# Nanobody variants against phosphopantetheine adenylyltransferase

The target is phosphopantetheine adenylyltransferase from Clostridia.

Target sequence: MKIAVYSGTFDPVTNGHLSVLERGARLFDHVYVAVARQNYKSNLFNTEERLILLEDAVRCMANVTVEAFDGLLVDFAKEKGAVGILRGLRVITDFEYEMQMASFNKYLCPSIDTVYLTAAPEFSFVSSSMIRNIAELNGDVSAFVPSGVAEALREKYGYSDASSTPSL

Starting nanobody: EVQLVESGGGLVQPGGSLRLSCAASGFFFGLSRMSWVRQAPGKGLEWVATISYFGKNTDYVDSVKGRFTISRDNAKKSLYLQMNSLRAEDTAVYYCAKLARESNRVESRGQGTLVTVSS

Computed backbone of the complex, before any changes:
């Protein structure tokens, strides 16, 4: 059984992330989407919100589990019996940073390798920061994120309208 | 299977307070808009309040504004209604309702909890 851990901030999850995850889910028997429980001051969505958005986004993927974790990613991966840490490559990927992190993770846990997968071409330029910036200005991001994320972004920035009376 | 279980109803005097709870299961609560609706004896359903996914946006029928507060706890999969300054006309069966994801239609509701406001 080959298990991978797919790590990231996911603030929010994008179709670029899902493109990589779908490819990883075809190559591994199970994939854990790992979200660090620590909240940083610059995050738009807190940990619980990011977990909710991820769980919705992957709800139809039977071999994918979303989990929060504390501490080092490699310790979480070892606990799950993972053979690999999955990362996405995009046109804007900071490859020097990725090589540094992969080397540190290999030093900390030699039995686990970092595996890089490309996003689909149509999503290779998509980043969470670009999505947040567009959404803050009330731009339409629906082509680049799951529908639940698009709705959550509008709520975060005050553009959603909950005042409509429900039909009974 | 969607399950919505209301609790916290009872008999209370005018001016009193009650807090209703709703335990949700069988669906993805965290991205479901939720409402409270009520039905007074012999009347049709009346919408009371709606809350957005993360609780940032709320709305209320005019007759309860300033007296009722809708809230949610996504970690506990629970919906709440704090009812203050209760009046006789608030007497009803109160239902926890799940809205359809991409519309404003009530998709499911629970069995309800009875609130009676009487001196």
């Amino acid at each position: 059984m080959k298990i991978a851990v797919y790590s990231g901030t996911f603030d929010p999850v994008t179709n670029g992330h899902l493109s990589v995850l779908e490819r990883g889910a075809r190559l591994f028997d199970h994939v854990y989407v790992a979200v660090a429980r620590q909240n940083y001051k610059s995050n738009l969505f807190n940990t619980e919100e990011r977990l909710i958005l991820l769980e919705d986004a992957v709800r139809c993927m039977a071999n994918v589990t979303v989990e929060a974790f504390d501490g080092l990613l490699v310790d979480f991966a070892k606990e799950k019996g993972a053979v690999g840490i999955l990362r996405g490559l995009r046109v804007i990927t900071d490859f020097e940073y990725e090589m540094q992190m992969a080397s540190f993770n290999k030093y900390l846990c030699p039995s686990i390798d970092t595996v890089y997968l490309t996003a689909a071409p149509e999503f290779s330029f998509v980043s969470s920061s670009m999505i947040r910036n567009i959404a803050e200005l009330n731009g339409d991001v629906s082509a680049f994120v799951p529908s639940g994320v698009a709705e959550a972004l509008r709520e975060k920035y005050g553009y959603s309208d909950a005042s409509s009376t429900p039909s009974l | 299977e969607v399950q919505l279980v209301e609790s916290g109803g009872g008999l209370v005097q005018p001016g009193g307070s009650l807090r209703l709870s709703c335990a949700a299961s069988g669906f993805f609560f965290g991205l479901s808009r939720m409402s409270w609706v009520r039905q007074a004896p012999g009347k049709g359903l009346e919408w009371v309040a709606t809350i957005s996914y993360f609780g940032k946006n709320t709305d209320y029928v005019d007759s309860v504004k300033g007296r009722f507060t809708i809230s949610r706890d996504n970690a506990k999969k629970s919906l709440y209604l704090q009812m203050n300054s209760l009046r006789a006309e608030d007497t009803a069966v109160y239902y926890c309702a799940k809205l359809a994801r991409e519309s404003n239609r009530v998709e499911s509701r629970g069995q309800g909890t009875l609130v009676t406001v009487s001196s």

All structures and effects on binding described here are computed predictions, untested by experiment.

## 1. Y53L

Y53L, in CDR2, is expected to leave binding about the same. Leucine gives up tyrosine's hydrogen bond to target E151 but packs against target E151, A152 and E155, keeping the backbone bond to the last. The added packing may offset the lost bond. The starting design remains the template for further edits.

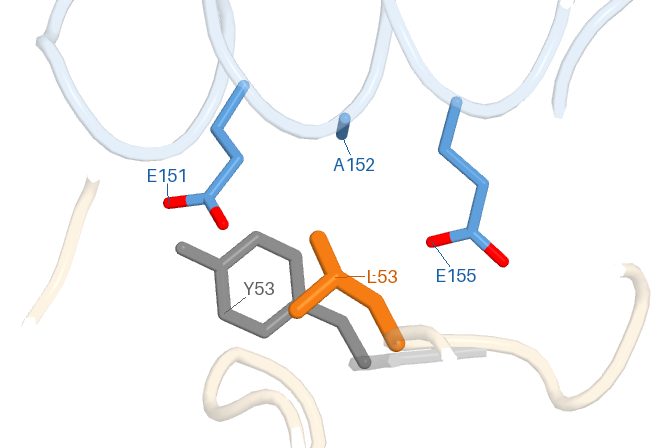
Y53L beside target E151, A152 and E155, with the old side chain gray, the new one orange and target residues blue. Here and below, any dashes link polar atoms that lie close in one sampled model; the text counts only contacts that most of the models share.

## 2. L31F and F54Y

Together, L31F in CDR1 and F54Y in CDR2 are expected to hurt. In the template, L31 rests on target I52, L53 and D56, and F54 on target F45, E49, I52, A152 and E155. Larger side chains might crowd these surfaces, but the design cannot be placed reliably, so the cause is uncertain. Neither edit is kept.

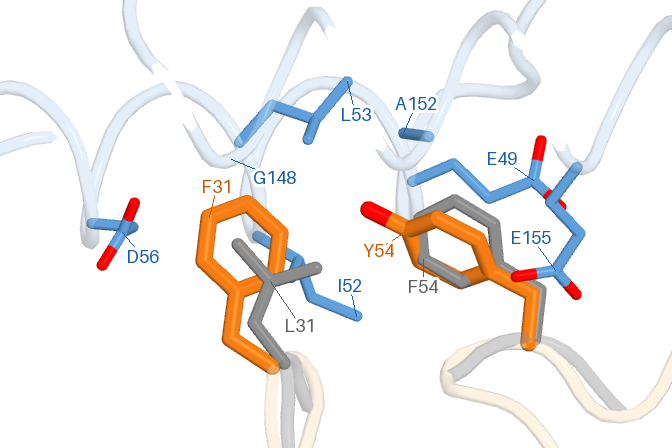
L31F and F54Y laid onto the template's pose, near target E49, I52, L53, D56 and E155.

## 3. E102R and V106I

Little change is expected from the CDR3 edits E102R and V106I. Arginine turns a like-charge pairing with target E151 into a salt bridge. Isoleucine still touches target L168 but loses valine's backbone hydrogen bond with target S167. Gain and loss may cancel, and the template stays.

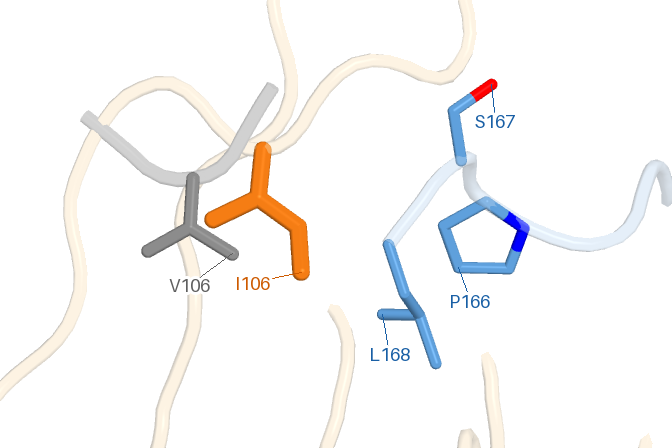
V106I beside target P166, S167 and L168.

## 4. S52K and Y53R

S52K and Y53R, both in CDR2, are expected to make little difference. R53 forms salt bridges with target E151 and E155, while K52 bonds to the backbone of target D161. However, binder positions 52, 54 and 56 all lose hydrogen bonds to target E155, possibly offsetting the charge pairing. The template is unchanged.

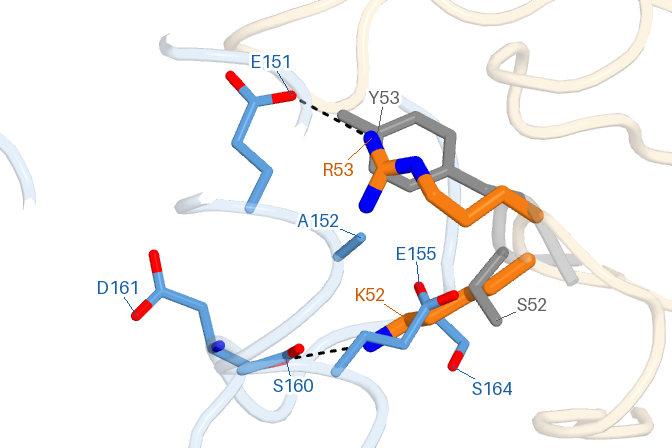
S52K and Y53R near target E151, E155 and D161.

## 5. G30A and D59S

G30A in CDR1 with D59S in CDR2 is expected to help greatly. Alanine's methyl group packs against target I52, which glycine only grazes. Serine trades aspartate's contact with target S163 for packing on target A162 and a hydrogen bond to its backbone. Either edit or both could explain the gain, and both enter the template.

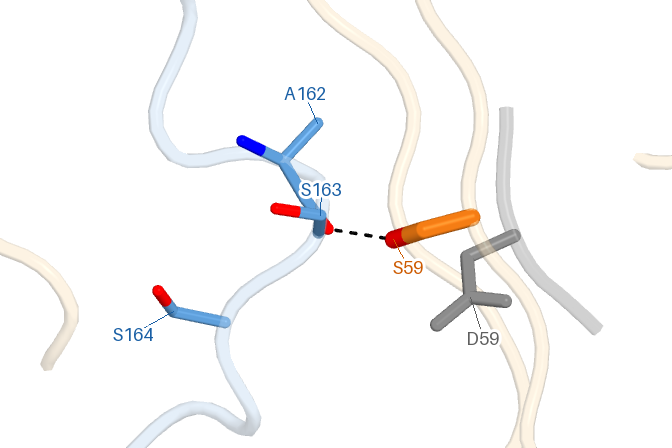
D59S beside target A162, S163 and S164.

## 6. F28T and R101N

Pairing F28T in CDR1 with R101N in CDR3 is expected to hurt. Phenylalanine lies across target I52, E55 and D56, whereas threonine touches only D56 and hydrogen-bonds to it. Asparagine makes no lasting contact, giving up arginine's salt bridge to target D56 and hydrogen bond to target S147. That loss is a plausible cause, though this design cannot separate the edits. The template stands.

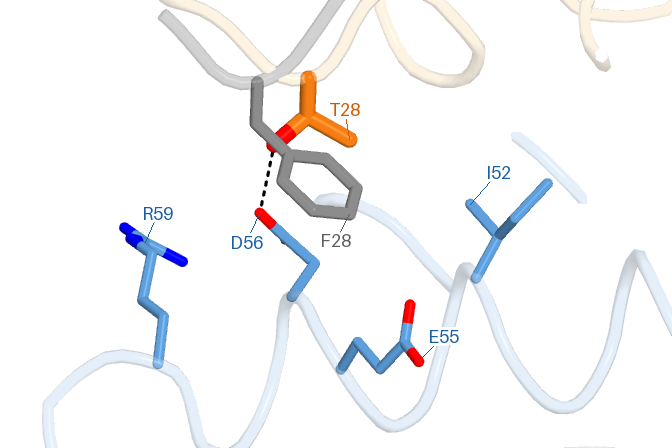
F28T near target I52, E55, D56 and R59.

## 7. F28K and F54H

F28K with F54H is expected to hurt badly. Both edits put polar side chains where phenylalanines pack against the target, including its I52. Lost hydrophobic contact may be responsible, but the modeled placement is too uncertain to tell. Both are dropped.

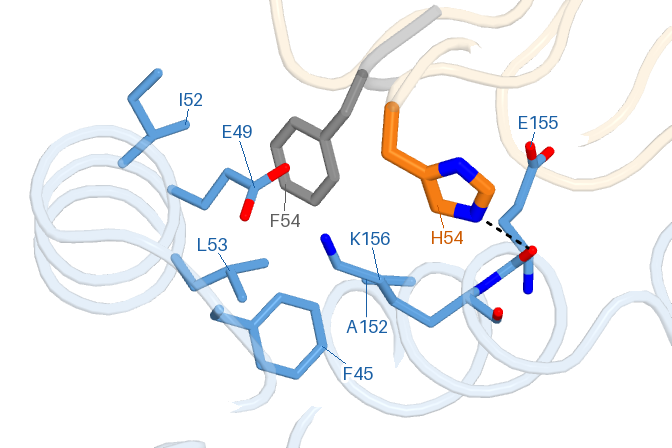
F54H near target F45, E49, I52, L53 and E155.

## 8. F28N

On its own, F28N is expected to help. Asparagine replaces the ring's packing with a hydrogen bond to target D56. A small polar group plausibly suits this acidic stretch of helix better than a large hydrophobic one. The gain comes even though F54 loses contact with target I52 and L53. N28 joins the template.

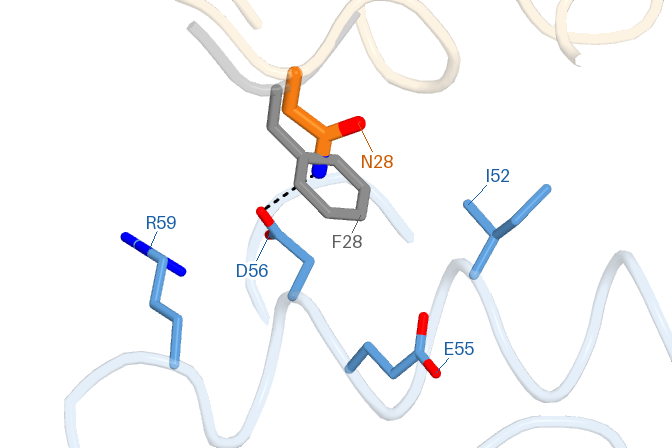
F28N near target I52, E55, D56 and R59.

## 9. Y53W and N57D

The CDR2 edits Y53W and N57D are expected to hurt substantially. Tryptophan reaches target L53 but abandons tyrosine's packing on target E151 and A152 and its backbone bond to target E155. D57 gains a hydrogen bond to target S160, yet adds negative charge where asparagine brushes target E155. Binder N28 also loses its bond to target D56. Bulk, charge or both may be at fault, and neither edit is retained.

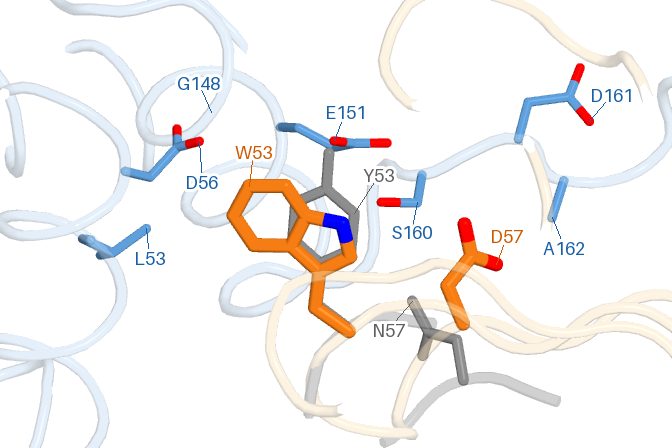
Y53W and N57D near target L53, G148, E151 and S160.

## 10. Y53L

On the current template, Y53L is expected to hurt. Leucine preserves the contacts with target E151, A152 and E155 but misses target G148, whose backbone also loses a hydrogen bond from binder E102. The starting design has neither contact to lose, which may explain why the same edit is neutral there. The template keeps Y53.

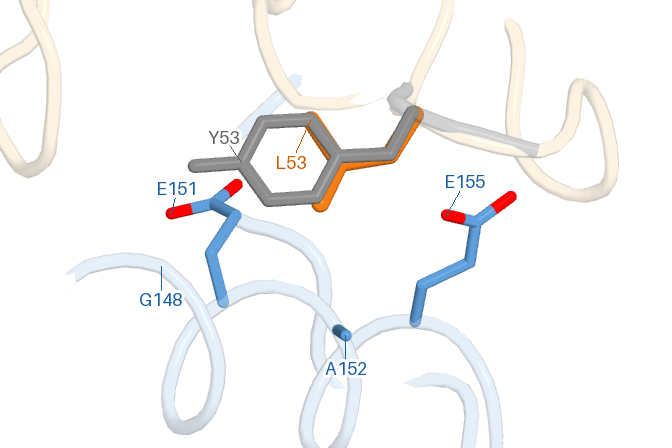
Y53L beside target G148, E151, A152 and E155.

## 11. N28T and Y53L

Combining N28T with Y53L is expected to help. Threonine keeps the hydrogen bond to target D56 and adds packing against it, while leucine makes the same contacts as in design 10. The two designs differ only at position 28, so the gain points to threonine, perhaps because its branched side chain can both bond and pack. Both edits pass into the template.

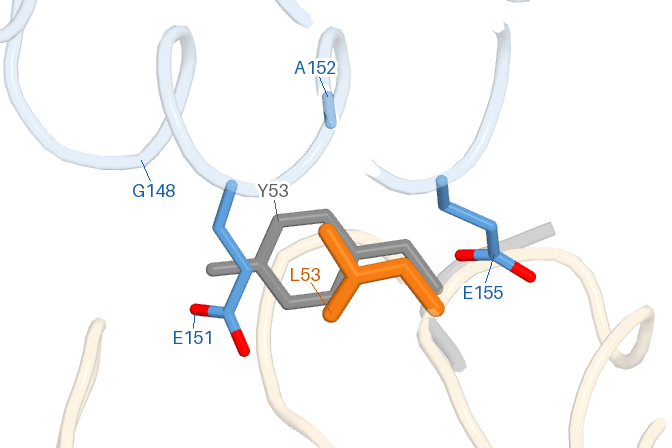
Y53L with target G148, E151, A152 and E155.

## 12. R33T and V106Y

R33T in CDR1 plus V106Y in CDR3 is expected to hurt severely. In this template R33 forms a salt bridge with target E151, which threonine scarcely reaches. Tyrosine spreads over target P166, S167 and L168 but loses valine's backbone bond to target S167. Either polar loss could outweigh the extra packing, and the template stays.

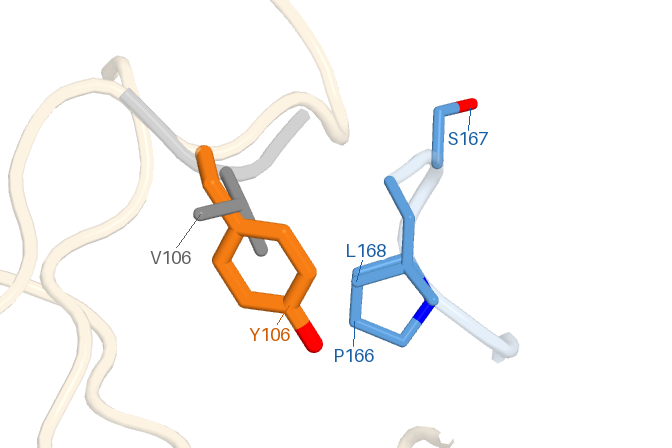
V106Y beside target P166, S167 and L168.

## 13. E102T

The single edit E102T is expected to hurt greatly. Despite their like charges, binder E102 packs against target E151 and bonds to it through its own backbone. Threonine loses both contacts and only skims target S147, suggesting that fit matters more here than removing a repulsion. E102 is retained.

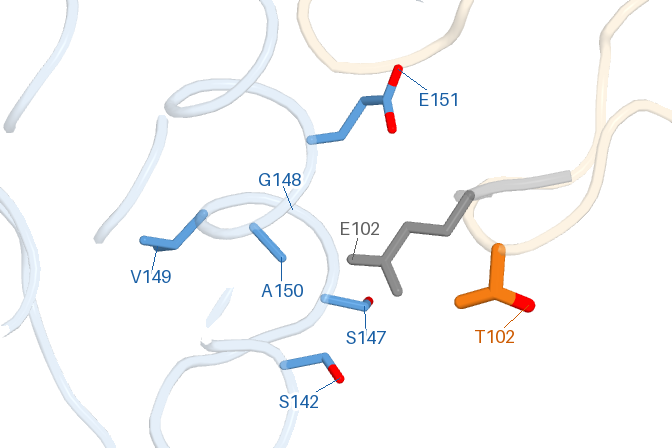
E102T near target S147, G148 and E151.

## 14. G55R and E102R

G55R in CDR2, alongside E102R, is expected to hurt badly. Glycine's backbone bond to target E155 disappears, and R55 finds no stable partner. R102 touches target S142 and keeps the backbone bond to target E151, without the salt bridge of design 3. Binder L53 loses its bond to target E155 and F54 leaves target F45, so replacing the flexible glycine may distort CDR2, although that edit is not tested alone. Both are discarded.

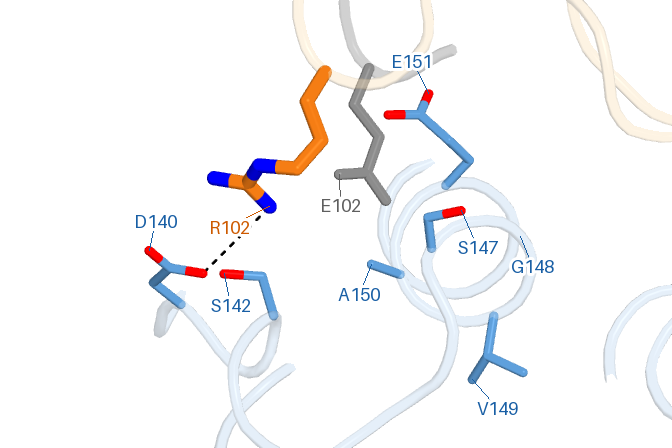
E102R near target S142, S147 and E151.

## 15. F54W and R101H

Making F54W and R101H together is expected to hurt. Tryptophan touches the same target residues as phenylalanine, but neighboring G55 and K56 lose their backbone bonds to target E155. Histidine bonds to target S147 and G148 yet lacks arginine's salt bridge with target D56. Either loss could account for the result, and the template holds.

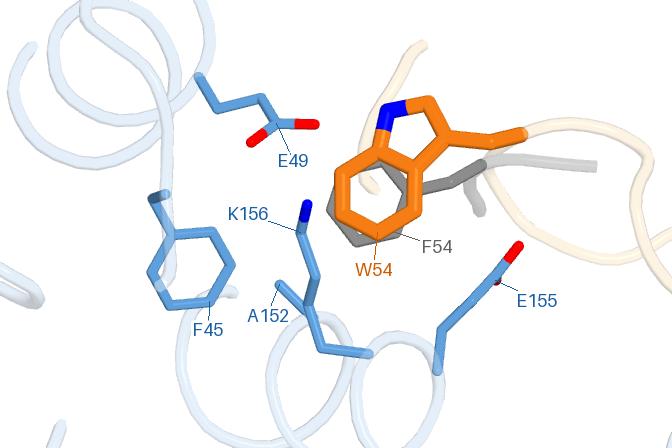
F54W among target F45, E49, A152, E155 and K156.

## 16. L53P and R101F

L53P with R101F is expected to hurt considerably. Proline, which has no backbone NH to donate, loses leucine's bond to target E155 and its packing on target E151 and A152. Phenylalanine lies against target S147, G148 and E151 but cannot replace arginine's salt bridge or side-chain hydrogen bonds. Both edits may contribute, and neither is kept.

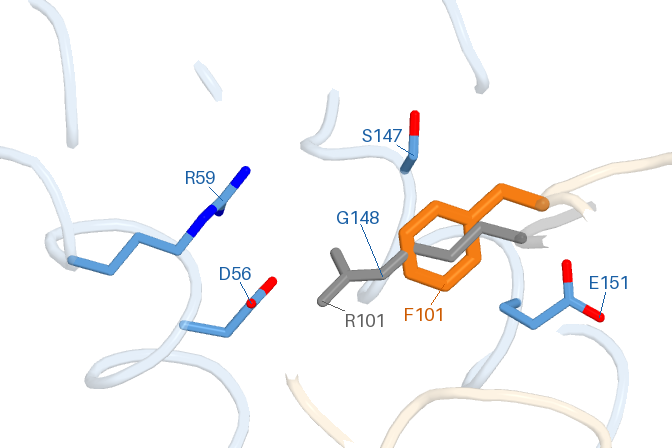
R101F near target D56, S147, G148 and E151.

## What the predictions favor

Design 11 is the best overall. It carries F28T, G30A, Y53L and D59S and is predicted to bind far better than the start.

Final nanobody: EVQLVESGGGLVQPGGSLRLSCAASGFTFALSRMSWVRQAPGKGLEWVATISLFGKNTSYVDSVKGRFTISRDNAKKSLYLQMNSLRAEDTAVYYCAKLARESNRVESRGQGTLVTVSS

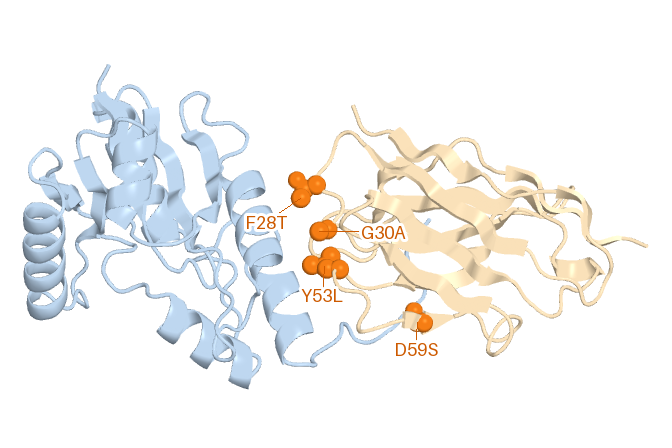
The final complex, with the target pale blue, the binder pale orange and side chains that differ from the start as orange spheres.

Along the target helix bearing I52 and D56, the predictions favor a small hydrogen-bonding residue at binder position 28, preferably threonine, with compact hydrophobic A30 and L31 nearby. Binder R101 supplies a salt bridge to target D56.

Around target E151 and E155, they favor R33's positive charge, E102's fit and the hydrogen bonds of binder positions 52 to 56, with leucine or tyrosine at 53, phenylalanine at 54 and glycine at 55. On the target's C-terminal tail, the favored design has a small polar serine nearby at 59, hydrophobic packing from W47, L99 and V106, and backbone pairing through N104 and V106.

The predictions argue against threonine at 102. Every design that replaces R33, F54, G55 or R101, or puts tryptophan or proline at 53, also fares worse, though each includes a second edit. Extra salt bridges and larger rings bring no expected gain in designs that give up backbone hydrogen bonds.